Fitting a minibinder to the beta chain of propionyl-CoA carboxylase

A phenylalanine on a helix, with leucines and an arginine for neighbours, was the most distinctive residue of this site on the mitochondrial propionyl-CoA carboxylase beta chain. The site also took in the loop following that helix and several residues earlier in the sequence.

The target sequence, possibly one domain of the protein: SALNTSVTTCLAFLFWQRNVLASGVIPQISLIMGPCAGGAVYSPALTDFTFMVKDTSYLFITGPDVVKSVTNEDVTQEELGGARTHTTMSGVAHRAFENDVDALCNLREFFNYLPLSNQDPAPICECHDPSDRMVPELDTIVPLESTKAYNMVDIIHSVIDEREFFEIMPNYAKNIVVGFARMNGRTVGIVGNQPKVASGCLDINSSVKGARFVRFCDAFNIPLITFVDVPGFLPGTAQEYGGIIRHGAKLLYAFAEATVPKVTVITRKAYGGAYDVMSSKHLCGDINYAWPTAEIAVMGAKGAVEIIFKGHENVEAAQAEYIEKFANPFPAAVRGFVDDIIQPSSTRARICCDLDVLASKKVQRPWRKHANIPL

The starting minibinder, 66 residues long: MKNYEFDLDIYPEQYGDEKVYLLEAELIDDDGETLVNEIAIATTREEVRAFIDKVFDLAIEAIKRS

Co-folded model of the target and the binder:
């Protein structure tokens, strides 16, 4: 059938103000099922989540003909503003679905994770997955070799209720994993570094992705569970000139600002500023656990060895000695930055218990009209 | 191929000490025809969830029939 879209400027202004005023008051979700162009693209951009339907939905300010005329680029509608482009390249869309029915089915499920307003607690559903379920496979999931990758999603699946994880932006900034799950029936927001992508380093795009997700959870009373395996921020002029300081500060700001329960589990690397940013005690994290495999340090072992053990003939041996002596989790636990060193198999049981204890957490903050988060 | 616009609004409202939810859902096709138009008032999350389930069922059914 032919597309019949009509956008009136007057109606558009009315909806934009509604979106802005409702931000942080009610969850707002846009589902793009067909073409959306020009000024109309701002309505979904103002909402908390934008979902798109593959192959039938398009989202762009200016169409392919204008792009050809102005920049001499030959692009299709799909390449410019299709679901795949926006979920893999721009990060404008948070998920893409196969067709309209698939989208509506998933959206219905998605609503069940969310509170109805900023005044409602995170929903609690009936749960048949025991809260004290031990997960023995976690005791061996982190490789002995510190440089060997594993999939953080496997840890997430094993810890959460029924392995049901609604991942947000799974094909964008994949070095950070964010999404919704349940723990003993309670909706939680999950944040995790992904060792399989850029060794788990944070970068500009992952900082923005994480910050937006953390702020949403905080605005709507959704507890945050963070799994940390992060060696640092990605180095290089591309990141520095691109503004990694400004964008990394967004993630720091989001975690520091958040007053919902924050439970952190360090599975392996927790180095320097990236460690500080990832829901650490330095940013008022409520409970921070470490696995025995955790490596908590001001800088990575390689960097420390190059400074402290300058001229050492066997750098690998110096690194191993540094990790064993200084990066293990016991010094951080002694200093109070890690609340306990736990058996990985107990992780689910500990988190479920903590969320029950933290359910009554209240933090009173001074009134302000709004914050000025780094943009 | 048909295109749709789906809107679901759940808006909290305070009447004295009573909190209610104003519920509105609409599905419109690319010919401008309204396929789903549901309005309700709810006082509990369970009632809101029932409305959501109903509206999504209606929308899915309408799309399958198109």
């Amino acid at each position: 059938s032919a597309l019949n879209t009509s956008v009136t400027t007057c109606l558009a202004f009315l909806f934009w103000q509604r979106n802005v005023l409702a931000s942080g008051v009610i969850p707002q979700i846009s589902l793009i099922m067909g073409p959306c162009a020009g000024g109309a693209v701002y309505s979904p951009a103002l909402t908390d989540f934008t979902f798109m339907v593959k192959d039938t939905s398009y989202l762009f300010i200016t169409g392919p003909d204008v792009v050809k005329s102005v920049t001499n680029e030959d692009v299709t509608q799909e390449e410019l503003g299709g679901a795949r482009t926006h979920t893999t390249m721009s990060g404008v869309a948070h998920r893409a679905f196969e067709n309209d029915v698939d989208a509506l089915c998933n959206l219905r499920e998605f609503f069940n994770y969310l509170p109805l307003s900023n005044q409602d607690p995170a929903p609690i559903c009936e749960c048949h997955d025991p809260s004290d379920r031990m997960v023995p496979e976690l005791d061996t999931i982190v490789p002995l070799e510190s440089t060997k990758a594993y999939n953080m999603v496997d840890i997430i699946h094993s810890v959460i209720d029924e392995r049901e994880f609604f991942e947000i932006m799974p094909n964008y900034a994949k070095n950070i994993v964010v999404g919704f799950a349940r723990m003993n029936g309670r909706t939680v927001g999950i944040v995790g570094n992904q060792p399989k992508v850029a060794s788990g380093c944070l970068d500009i795009n992952s900082s923005v992705k994480g910050a937006r997700f953390v702020r949403f959870c905080d605005a709507f009373n959704i507890p945050l569970i963070t799994f940390v395996d992060v060696p640092g921020f990605l180095p290089g002029t591309a990141q520095e000139y691109g503004g990694i300081i400004r964008h990394g500060a967004k993630l720091l700001y989001a975690f520091a600002e958040a007053t919902v329960p924050k439970v952190t589990v360090i599975t392996r690397k927790a180095y320097g500023g990236a460690y500080d940013v990832m829901s650490s005690k330095h940013l008022c994290g409520d409970i921070n656990y470490a696995w025995p495999t955790a490596e908590i340090a001001v800088m990575g072992a390689k960097g420390a060895v190059e400074i402290i053990f300058k001229g050492h003939e066997n750098v690998e041996a110096a690194q191993a000695e540094y990790i064993e002596k200084f990066a293990n989790p016991f010094p951080a636990a002694v200093r109070g930055f890690v609340d306990d060193i736990i058996q990985p198999s107990s992780t689910r049981a500990r988190i479920c218990c903590d969320l029950d204890v933290l359910a009554s957490k209240k933090v009173q903050r001074p009134w302000r009209k709004h914050a000025n988060i780094p943009l | 191929m048909k295109n749709y616009e789906f809107d679901l609004d759940i808006y909290p409202e305070q009447y004295g000490d009573e909190k209610v939810y104003l519920l509105e859902a609409e599905l419109i096709d690319d010919d401008g025809e309204t396929l789903v138009n549901e309005i309700a008032i709810a006082t509990t999350r369970e009632e809101v969830r029932a409305f959501i389930d109903k509206v999504f069922d209606l929308a899915i059914e309408a799309i399958k029939r198109s």

All structures and binding effects described here were computed, and none was measured. Each design was made from the current lead, the best-ranked sequence up to that point, and was compared with it.

The first design combined D31T in a loop with A59L in the binder's helix, and it ranked worse. Position 31 had no lasting contact with the target in either form. Binder Ala59 only grazed target Leu104, and the larger leucine did no more. Meanwhile the binder moved, and its Phe6 lost contact with Leu104. The added bulk may have disturbed the fit, although this design could not separate the two swaps. Neither was kept.

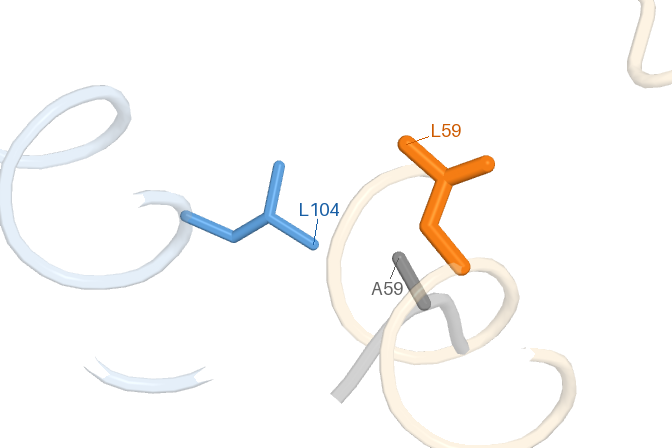
The A59L swap beside target Leu104, with the old side chain in gray, the new one in orange and the target in blue. Dashes in these pictures mark polar contacts in a single prediction; some don't hold up in repeat predictions, and the text doesn't count them.

Two loop swaps, N3L and D30Q, left computed binding about level. Binder Asn3 had rested against target Gly34, whereas leucine merely brushed Met33, Gly34 and Pro35. Position 30 stayed out of the interface, and binder Ile63 picked up a contact with target Val101. The more hydrophobic residue at position 3 apparently found no snug place to sit, and the starting sequence remained the current lead.

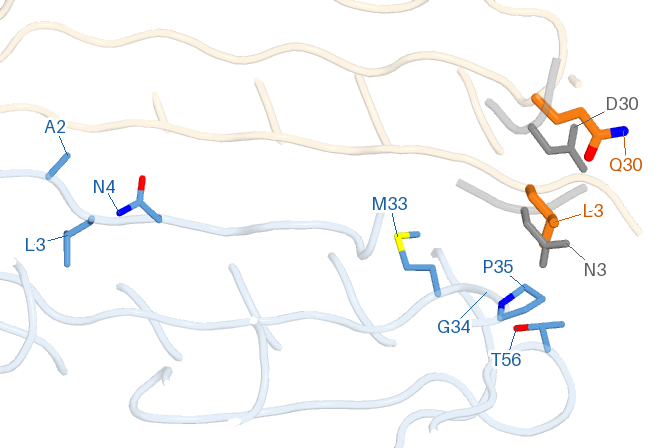
The N3L and D30Q swaps, with target residues including Met33, Gly34 and Pro35.

M1E together with K19Q was predicted to be tolerated, with no gain. Glutamate gave up the contact between binder Met1 and target Thr56, and glutamine, on the second strand, gave up the salt bridge from binder Lys19 to target Asp120. As the binder resettled, its Tyr21 lost a hydrogen bond to Asp120, while its Arg45 left target Leu114 and Pro123 for Asp120 and the backbone of Phe111. One positive side chain may thus have covered for another. The swaps were not carried forward.

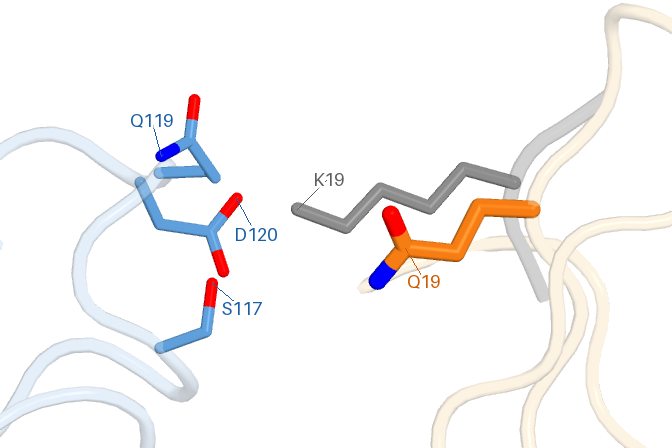
The K19Q swap near target Ser117, Gln119 and Asp120.

On its own, I63N was predicted to diminish binding. Binder Ile63, near the end of the helix, lay against target Asp100, and asparagine did the same, so a change of partner did not explain the drop. Asparagine offers less nonpolar surface and is generally less at home in a helix, either of which could have mattered. Isoleucine stayed.

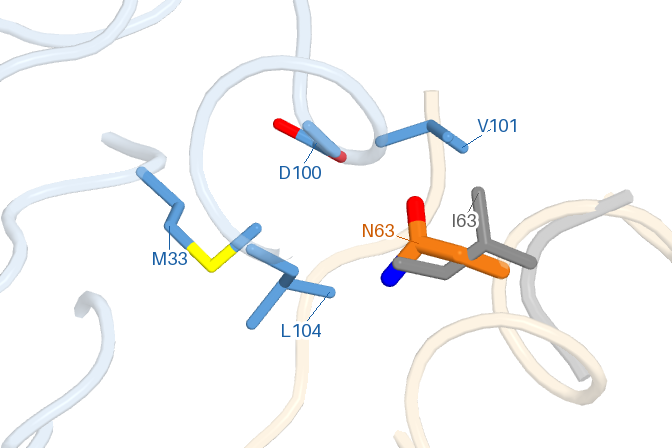
The I63N swap among target Met33, Asp100, Val101 and Leu104.

With M1S, the ranking hardly changed. The short serine made no persistent contact where the binder's first residue had leaned on target Thr56. As in the design containing M1E, that contact appeared dispensable, perhaps because a mobile chain end gains little from being held down. The current lead stood.

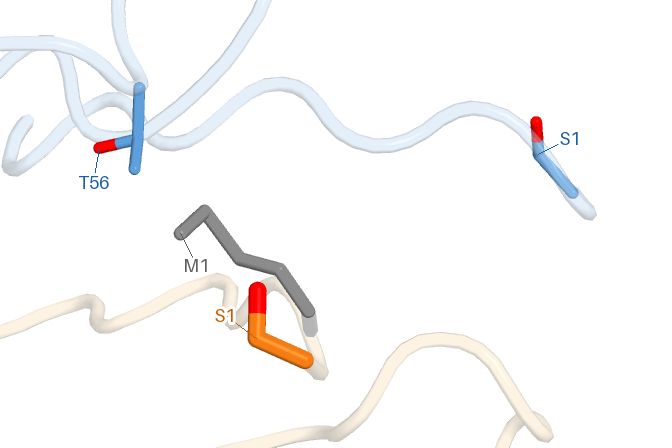
The M1S swap with target Ser1 and Thr56.

L8M, in the binder's first strand, was predicted to be neutral. Leucine and methionine both lay against target Phe111. The two are nonpolar and similar in size, and the aromatic ring seemed to accept either, so leucine was retained.

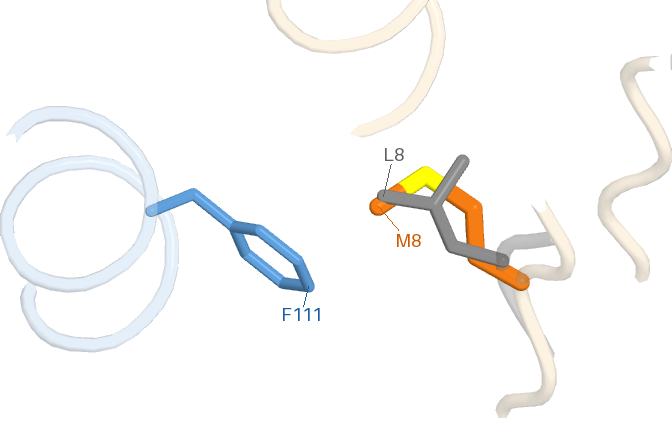
The L8M swap next to target Phe111.

N3Y gave neither a better nor a poorer predicted binder. Tyrosine kept the asparagine's contact with target Gly34 and extended it to Pro35 and Thr56, with some repositioning of the binder. A wider footprint brought no evident benefit in this loop, and the swap was set aside.

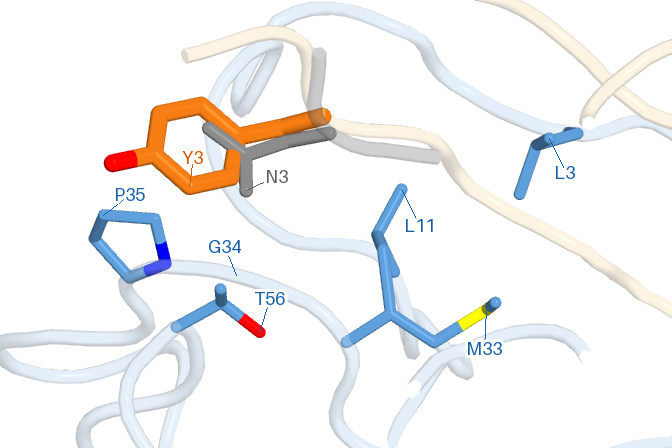
The N3Y swap, with target residues including Gly34, Pro35 and Thr56.

Computed binding went down steeply when K19H was paired with F56E. In the current lead, Lys19 formed its salt bridge with target Asp120, and Phe56, on the binder's helix, nestled among target Leu104, Leu107, Arg108 and Phe111. The altered binder could not be placed reliably, so its contacts were unknown. Putting a carboxylate into a largely hydrophobic patch was a plausible cause, since a charge is costly to strip of water, but the histidine may have contributed. Both swaps were discarded.

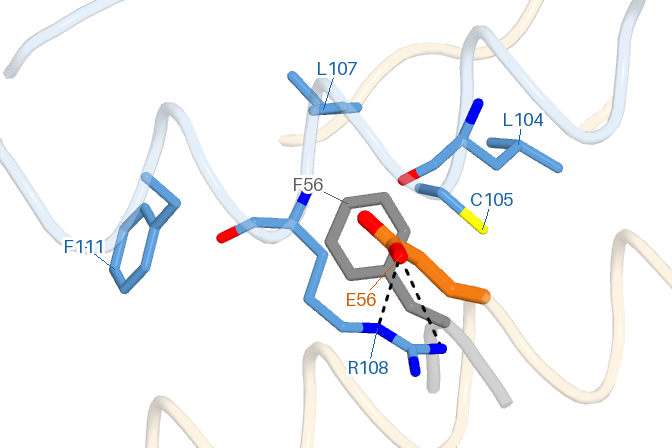
The F56E swap with target Leu104, Cys105, Leu107, Arg108 and Phe111.

A design carrying M1Q and D31T ranked on a par with the current lead and did not replace it. Glutamine touched target Thr56 as methionine had, and position 31 again had no regular partner. The binder moved, and its Arg45 gained a hydrogen bond to the backbone of target Asn112. The tolerance of D31T here suggested that A59L had been the likelier liability in the first design.

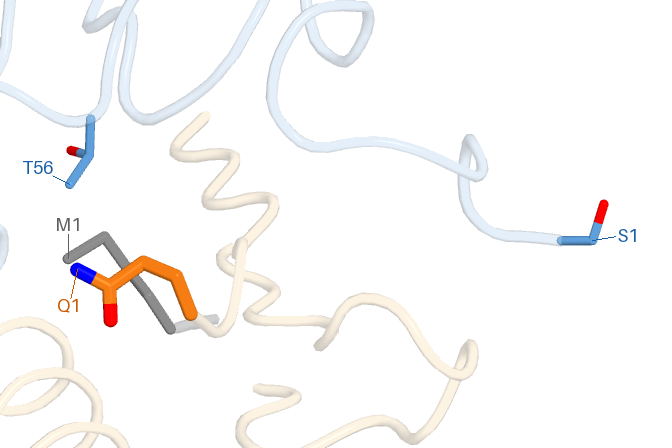
The M1Q swap with target Ser1 and Thr56.

I28E had no clear effect on predicted binding. Neither isoleucine nor glutamate at this second-strand position engaged the target, although the binder sat somewhat differently. A new charge outside the interface can presumably remain in water at little cost. The swap was not adopted.

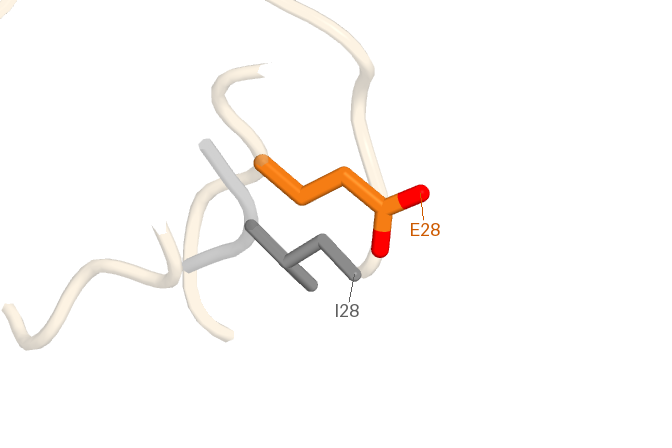
The I28E swap, with no target residue near enough to be drawn.

I52R, in the binder's helix, was predicted to be tolerated without improving matters. Ile52 had no consistent contact, whereas arginine reached target Phe111 and hydrogen-bonded to Asn112. The binder also changed its seating: its Arg45 paired with target Asp120 and its Ile60 met Cys105, but its Leu8 left Phe111, and the hydrogen bonds from binder Tyr21 to Asp120 and from Arg45 to the target's Leu114 backbone disappeared. Gains and losses may have cancelled, and the starting sequence still led.

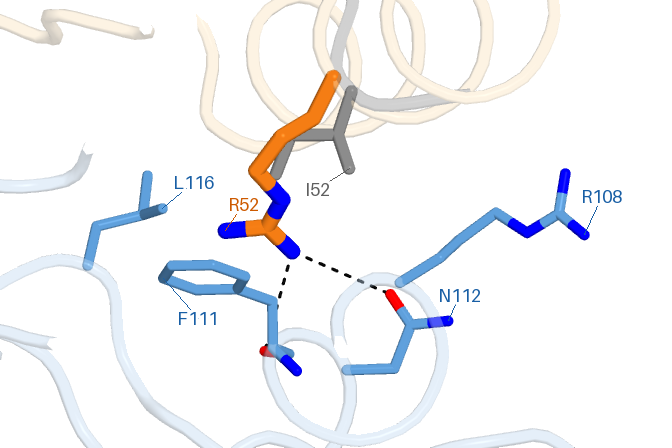
The I52R swap facing target Arg108, Phe111, Asn112 and Leu116.

K19R was predicted to boost binding. In place of the lysine's salt bridge with target Asp120, arginine hydrogen-bonded to Ser117 and Gln119 in the same loop and lay along Gln119. Binder Ile60 also gained contact with target Cys105. Arginine keeps the positive charge but spreads its hydrogen-bond donors over a broad, flat group, which probably suited this polar loop. This design became the current lead.

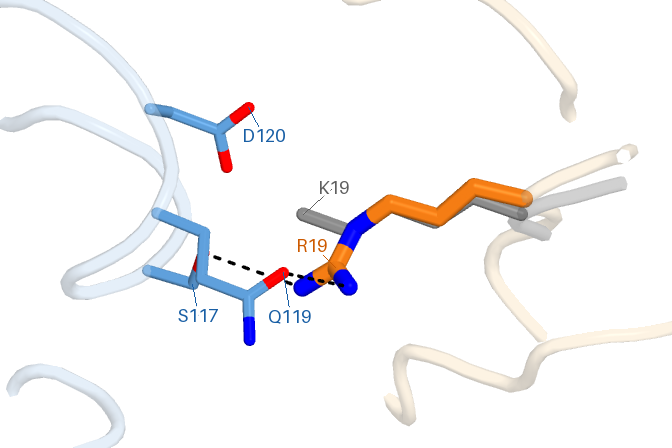
The K19R swap near target Ser117, Gln119 and Asp120.

Adding I52W made a far better predicted binder. Isoleucine had only skimmed target Phe111 in the current lead, but tryptophan settled against Phe111, Asn112 and Leu116, while binder Ile60 let go of Cys105. The large indole ring appeared to fill a space between the target's helix and its following loop. Arginine had also reached Phe111 and Asn112 without benefit, so a broad, mostly nonpolar face seemed to matter more than length alone. The current lead now carried K19R and I52W.

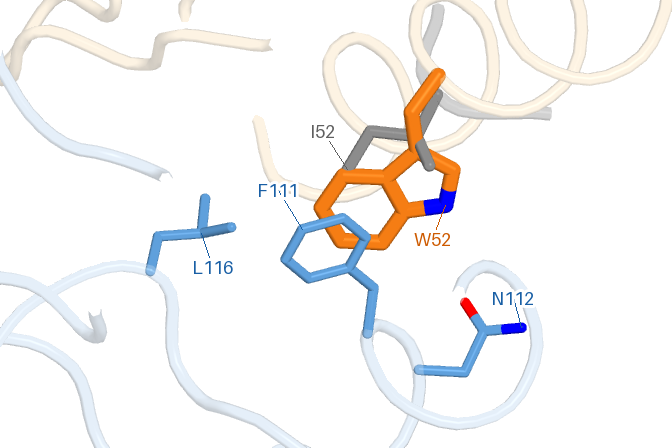
The I52W swap facing target Phe111, Asn112 and Leu116.

Y4N combined with F56D was predicted to be severely damaging. Binder Tyr4, in the first strand, had lightly touched target Met33 and Asp100, and asparagine held neither. Asp56 still met target Leu104 and Arg108, even forming a salt bridge with the arginine, but lacked the phenylalanine's contact with Leu107. In the displaced binder, Trp52 exchanged target Asn112 and Leu116 for Leu107, and Leu8 came off Phe111. New contacts from binder Asp9 to target Arg18 and from binder Val48 to Phe111 did not compensate. Both designs with an acid at position 56 had now fared very poorly, which implied a need for hydrophobic bulk there, though each included a second swap. The current lead was unchanged.

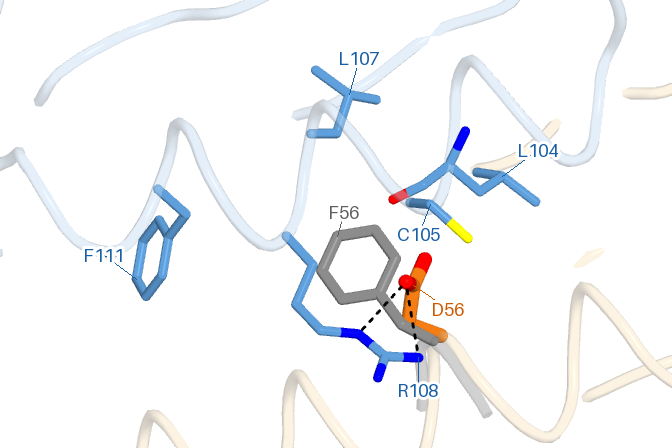
The F56D swap with target Leu104, Cys105, Leu107, Arg108 and Phe111.

The pairing of Y11E and W52V ranked worse. Binder Tyr11, in the first strand, had no stable partner, and glutamate just reached target Ser1. Valine at position 52 kept contact with target Phe111 but fell short of Asn112 and Leu116, and binder Ile10 replaced Leu8 against Phe111. Losing the tryptophan's broad coverage was the likelier explanation, given its earlier effect as a single swap. This design was dropped.

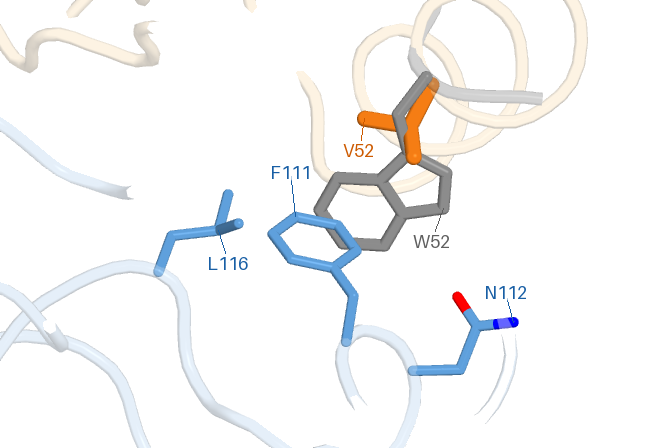
The W52V swap facing target Phe111, Asn112 and Leu116.

When Y11E was paired with Y21F, computed binding went up. Glu11 now lay against target Ser1 and Ala2, which tyrosine had not engaged. On the second strand, Phe21 preserved the ring's contact with target Leu116 but, lacking a hydroxyl, lost the hydrogen bond to Asp120. Binder Arg19 also stopped resting on target Gln119. The gain could have come from either swap or both, and both were kept.

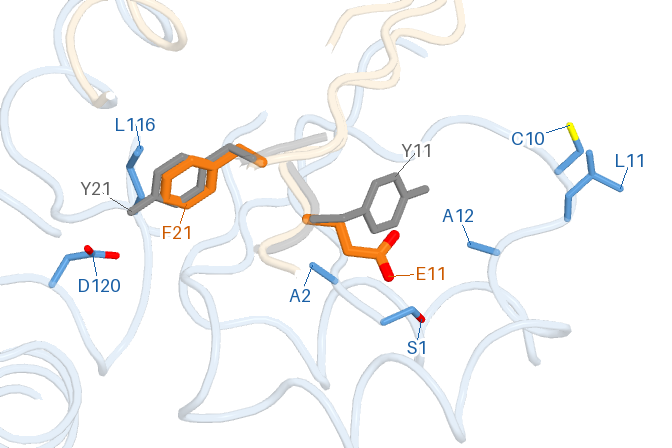
The Y11E and Y21F swaps, with target residues including Ser1, Ala2, Leu116 and Asp120.

That design, carrying Y11E, K19R, Y21F and I52W, was the best overall. It ranked far better than the starting minibinder, and its interface was predicted with confidence.

The final sequence: MKNYEFDLDIEPEQYGDERVFLLEAELIDDDGETLVNEIAIATTREEVRAFWDKVFDLAIEAIKRS

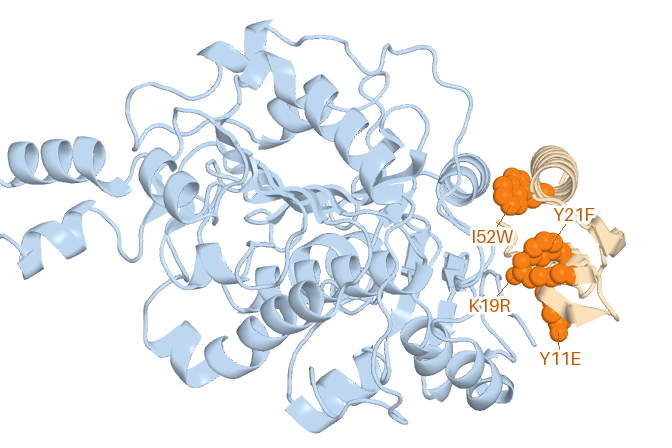
The whole final complex, with the target in pale blue, the binder in pale orange and the side chains that differ from the start as orange spheres.

The predictions favored a binder helix that presented large aromatic side chains to the target's helix: Trp52 across target Phe111, Asn112 and Leu116, and Phe56 against Leu104, Leu107 and Arg108. Around them, binder Ile60 covered target Val101 and Leu104, Asp57 paired with target Arg108, and position 63 did better as isoleucine than as asparagine. At the following target loop, arginine was preferred at binder position 19, where it finally engaged Ser117 and Asp120. Binder Phe21 and Val48 lay against Leu116, and Arg45 hydrogen-bonded to the nearby target backbone. The binder's first strand added backbone hydrogen bonds from Phe6 and Leu8 to target Ser6 and Thr5, a salt bridge from Asp9 to target Arg18, and the contact of Glu11 with target Ser1 and Ala2, although several of these supporting interactions were never probed alone.

Swaps at binder positions 1, 3, 28, 30 and 31 offered no predicted advantage. The changes to avoid, judging partly from paired swaps, were an acidic residue at 56, a small side chain at 52, asparagine at 63 and probably added bulk at 59.